The target is the bacterial ribosomal RNA large subunit methyltransferase H, an enzyme that methylates 23S ribosomal RNA. The site is a largely helical surface with flanking loops, and the binder is an 85-residue minibinder. All structures and outcomes here are computed rather than measured, and reflect a model's assessment of the interface.

Target sequence: MKEFHLITVGKLKDKHLEAIEADYLKRIKNPKLILHEVKASADHPETEAKNVIKKVETLSSDSKMILLTEFGTEYDSQKFSRWLSTEIQNHCLIFVVCGAQGPSSALKEKAHFQLSLSALTLPHKLARILLVEQLYRAQTIREGHPYHN

Starting binder: GSSDDDDDRDAREFVSFLRALVVGRKVDAAAFREFLQSPKRFGLFRGIFASIFGDPDFVRNVLANSSPENAELLRELLAKLEAAS

On the target, one helix presents H16, L17, I20, D23, Y24 and R27, and another presents L126, I129, L130, E133, Q134 and R137. Loops add L120, P123 and Y147. The binder meets this surface with helices 1, 3 and 4. Each mutant is compared with the parent, meaning the best design so far.

The first mutant combines L18F and R19L in binder helix 1. L18 rests against target L126, while R19 lies along target L130 and Q134, near the positive R137. The mutant is predicted to fall far short of the parent. No reliable pose emerges, and either the bulkier ring or the loss of arginine could be responsible.

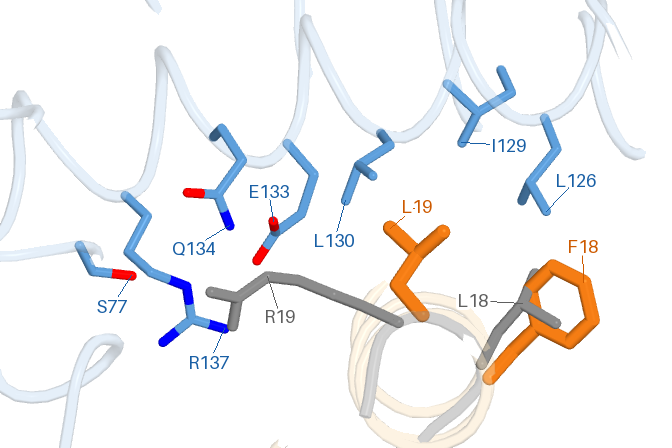
Binder edits L18F and R19L near target L126, L130 and Q134, with old side chains in gray, new ones in orange and target residues in blue. Dashes in these pictures mark polar contacts in a single prediction; the description keeps to bonds found in a majority of the models.

The next pairs L18W with R25K. Binder L18 touches target L126, and R25, in the loop after helix 1, forms a salt bridge with target E74. Upon these edits, the modelled complex forms far less readily and has no dependable pose. Lysine keeps the charge, so crowding by tryptophan is a plausible cause, though neither edit is tested alone.

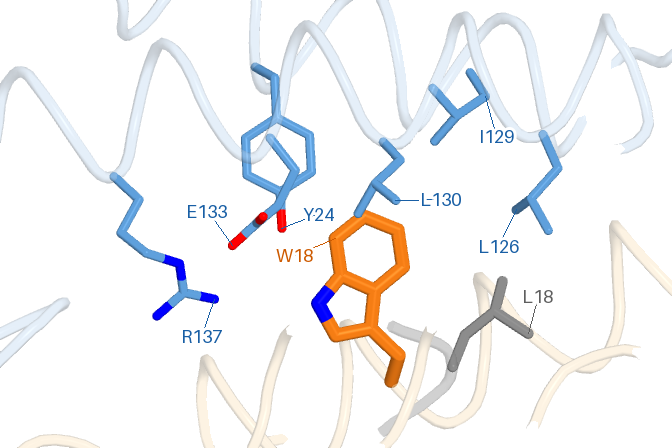
Binder edit L18W near target L126, I129 and L130.

V15K replaces a helix 1 valine that sits among target I20, Y24, I129 and E133. The predicted complex weakens greatly, and the model cannot place the binder with confidence. Although E133 offers an opposite charge, the surroundings are mostly nonpolar, and burying a long, charged side chain there is probably costly.

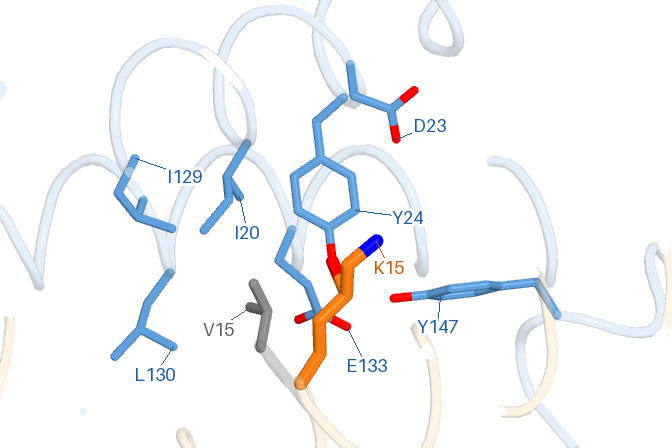
Binder edit V15K among target I20, Y24, I129 and E133.

In helix 4, F58Y and V62I come together. Binder F58 packs against target P123 and L126, and V62 grazes target L120. The computed effect on binding is strongly unfavorable, with no trustworthy pose. One edit adds a hydroxyl and the other a carbon, which may indicate a snug fit, but their effects cannot be separated.

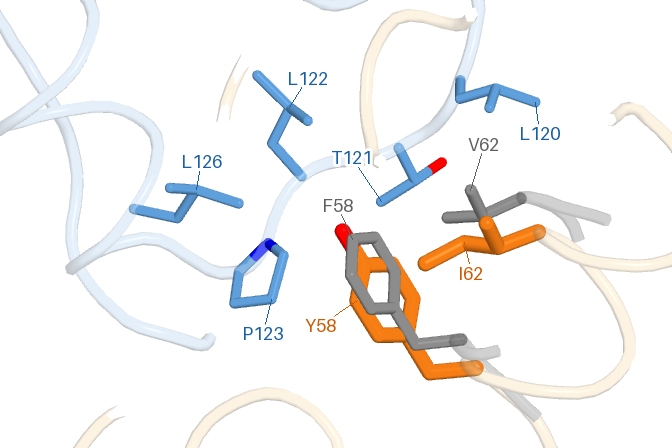
Binder edits F58Y and V62I near target L120, P123 and L126.

V23A shortens a helix 1 residue that only brushes target E74, L117 and S118. With this edit the predicted interaction is undermined, and the pose becomes uncertain. Such light contacts hardly explain the loss, although valine may help to fill the edge of the interface.

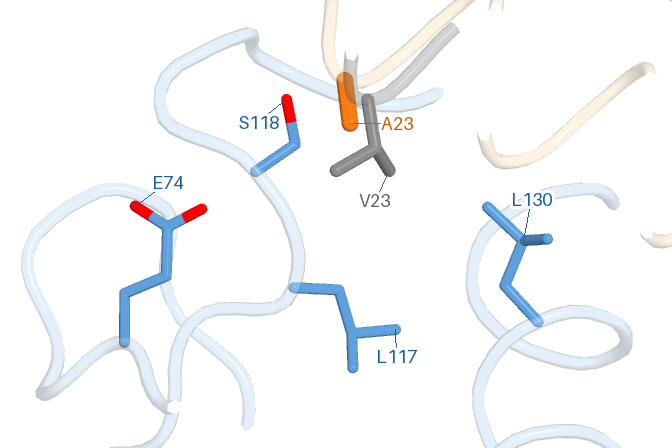
Binder edit V23A near target E74, L117 and S118.

R12A removes a helix 1 arginine that forms a salt bridge with target D23 and lies against Y24, R27 and Y147. The variant's predicted affinity decreases, and no convincing pose is found. Alanine supplies neither charge nor reach, and their loss probably outweighs any relief of repulsion from target R27.

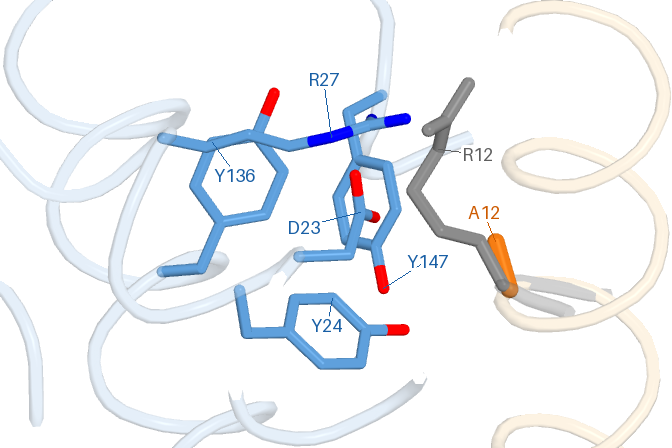
Binder edit R12A near target D23, Y24, R27 and Y147.

R19Q changes, by itself, the helix 1 arginine that runs along target L130 and Q134 near R137. This mutant underperforms the parent in the model. Glutamine keeps the contact with L130 but loses Q134. Arginine's length thus appears to be worth more than the removal of a like charge beside R137.

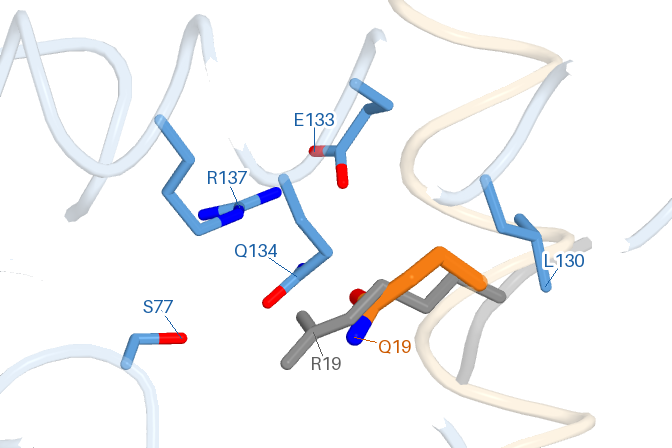
Binder edit R19Q near target L130, Q134 and R137.

A11G takes the methyl group from a helix 1 alanine in slight contact with target I20. Upon this edit, the complex is predicted to form more readily. Glycine still grazes I20, and binder F58 loses its contact with target L126, so the contacts do not account for the gain. Glycine usually destabilizes a helix, but here it might let the helix settle differently against the target. A11G is carried forward into the parent.

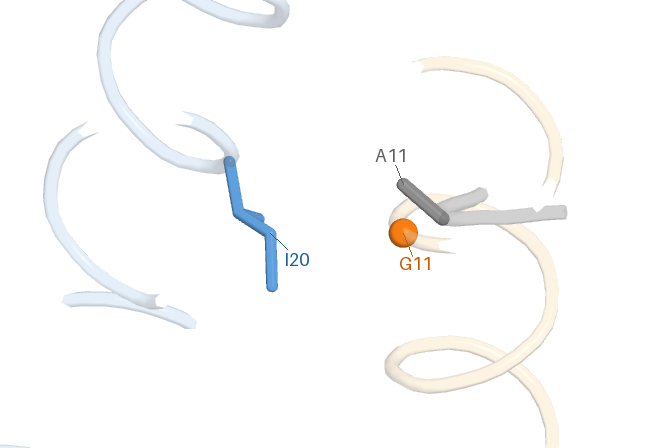
Binder edit A11G beside target I20.

D8H alters a helix 1 aspartate that, in this parent, forms a salt bridge with target K26 while touching the like-charged D23. The modelled complex stays about as strong as before. Histidine gives up the salt bridge but packs against D23 and hydrogen-bonds to it, so the gain and loss may cancel. The edit is not kept.

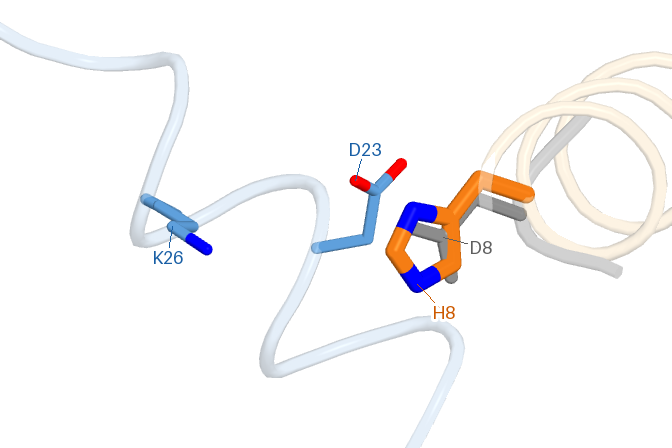
Binder edit D8H near target D23 and K26.

R12K exchanges one positive side chain for another in helix 1, where the arginine pairs with target D23 and rests on Y24. The predicted effect is highly unfavorable for binding. Lysine touches target Y24, R27, Y136 and Y147 but makes no salt bridge with D23. The binder also loses its D8 bridge to target K26 and its V15 contact with target I20. Taken with R12A, this suggests that the position needs arginine's reach and broad guanidinium group, and that charge alone is insufficient.

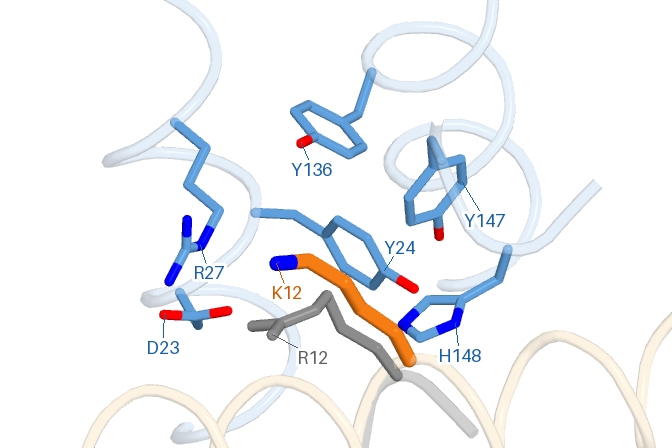
Binder edit R12K near target D23, Y24, R27, Y136 and Y147.

R19N shortens the helix 1 arginine that now hydrogen-bonds to target S77 as well as lying along L130 and Q134. In the model, the interaction is severely undermined. Asparagine hydrogen-bonds to target E133, Q134 and the backbone of L130, but no longer reaches S77. Elsewhere, binder F58 regains target L126, and binder R25 comes near the like-charged target R137. As with glutamine, a shorter, neutral side chain seems a poor substitute, even when it makes new hydrogen bonds.

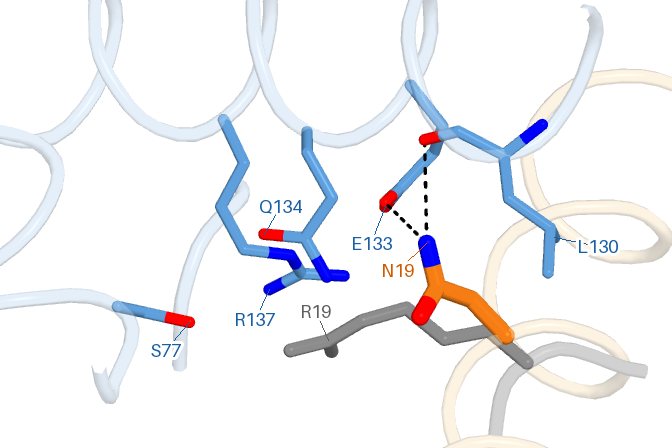
Binder edit R19N near target S77, L130, E133 and Q134.

F45M replaces a helix 3 phenylalanine that leans on target I20. The variant's predicted affinity is essentially maintained. Methionine also packs against I20, while binder F58 regains target L126 and binder V15 loses I20. A flexible nonpolar side chain apparently serves about as well as the ring. The parent retains F45.

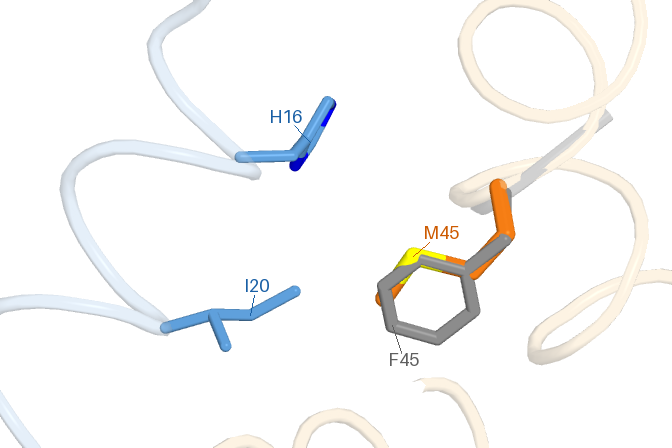
Binder edit F45M near target H16 and I20.

S16R lengthens a helix 1 serine that has only a glancing contact with target R137. The mutant is computed to outperform the parent. Arginine extends to target Y147, packs against it and hydrogen-bonds to its backbone. This added hold on the loop probably outweighs the repulsion from R137. S16R joins A11G in the parent.

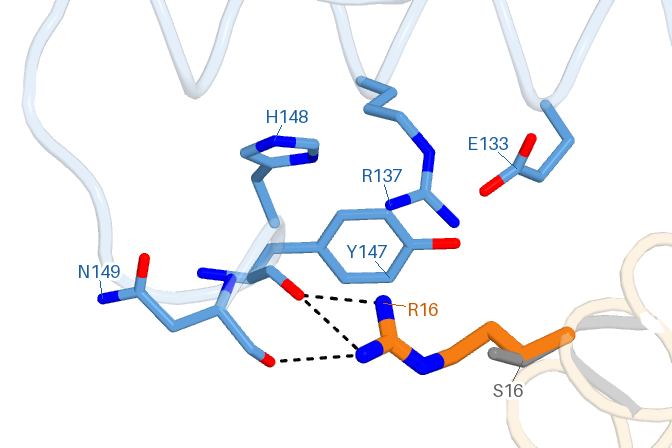
Binder edit S16R near target R137 and Y147.

F58Q puts a polar amide in helix 4, where the current parent's ring covers target L122, P123 and L126. Upon this edit, the predicted complex forms much less readily. Glutamine touches only P123, and binder V22 and I48 lose their contacts with target L126 and D14, respectively. Binder R19 gains a salt bridge to target E133 and a hydrogen bond to Q134, but these seemingly cannot repay the lost hydrophobic packing.

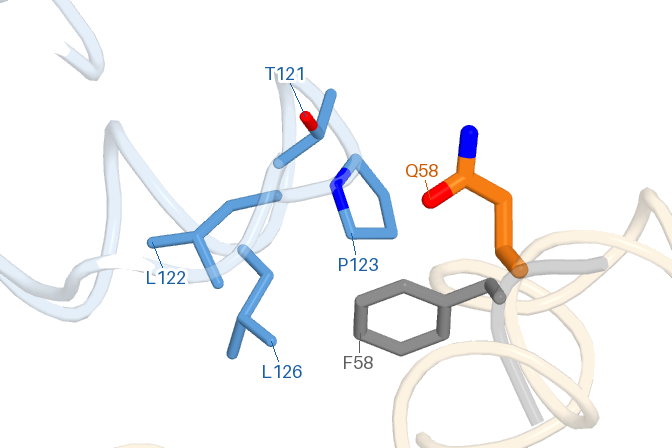
Binder edit F58Q near target L122, P123 and L126.

F14E changes a helix 1 phenylalanine that packs against target I20. Owing to this edit, the modelled complex weakens sharply and lacks a credible pose. A carboxylate is expensive to strip of water and finds no partner in isoleucine, which is the likely reason. The ring may also support the binder's own fold.

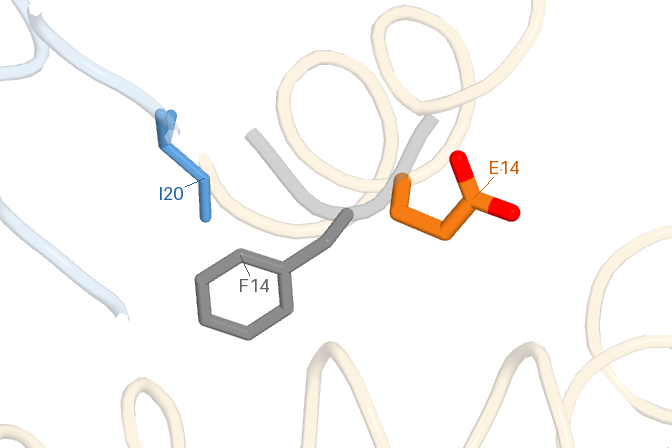
Binder edit F14E beside target I20.

V62K replaces the helix 4 valine that lightly touches target L120. The computed effect is very unfavorable for binding, and the binder's placement is again uncertain. So slight a contact does not fully explain this. Both mutants at this position enlarge the side chain, so space may be limited, and lysine also brings a charge toward a leucine.

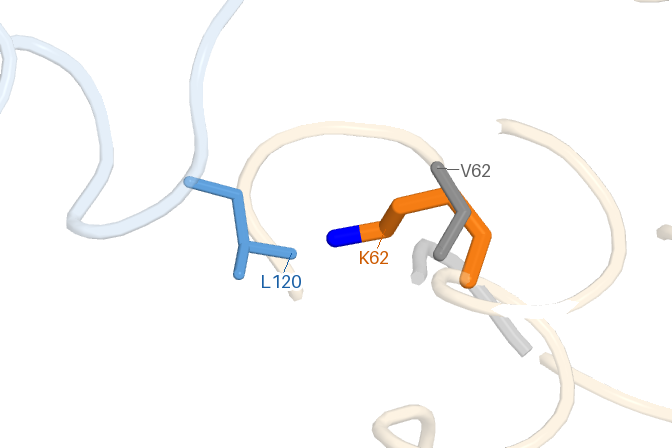
Binder edit V62K beside target L120.

D8K and G47P are made together. In helix 1, binder D8 touches target D23 and forms a salt bridge with K26, whereas G47 in helix 3 has no consistent target contact. With these edits, the predicted interaction is reinforced. Lysine lies against D23, removing one like-charge pairing but creating another with K26, and proline makes no lasting contact. The gain could come from a better charge match with D23, from proline restricting the backbone, or from both, so neither edit can be credited alone. Both are carried forward.

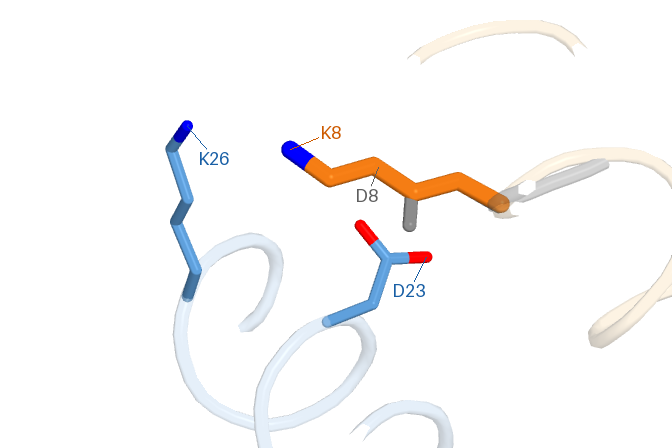
Binder edit D8K near target D23 and K26.

The best design overall carries D8K, A11G, S16R and G47P. It is predicted to bind far better than the starting design, and its interface is modelled with confidence.

Final binder: GSSDDDDKRDGREFVRFLRALVVGRKVDAAAFREFLQSPKRFGLFRPIFASIFGDPDFVRNVLANSSPENAELLRELLAKLEAAS

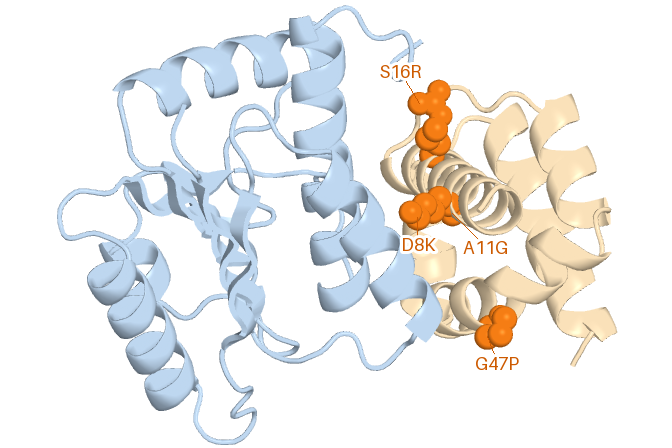
The whole final complex, with the target in pale blue, the binder in pale orange and the side chains that differ from the start as orange spheres.

For this target, the predictions favor a closely fitted nonpolar center. Binder F14 and V15 cover target I20, with V15 also reaching Y24 and I129. Binder L18, V22, I52 and F58 gather around target L126, and F58 extends over L122 and P123. At the margins, binder L44 and I48 meet target H16, and V62 meets L120. Valine is preferred to alanine at binder position 23, while position 45 accepts phenylalanine or methionine.

Around this center, the predictions favor three binder arginines: R12 to pair with target D23, R19 to span L130 and Q134 and reach S77, and R16 to hold Y147. Glycine is preferred to alanine at position 11, and lysine at 8 with proline at 47 is supported only as a pair. The changes to avoid are charges at binder positions 14, 15 and 62, a polar replacement for F58, and shorter substitutes for R12 or R19. Larger side chains at 18 also warrant caution, although they were tried only alongside other edits.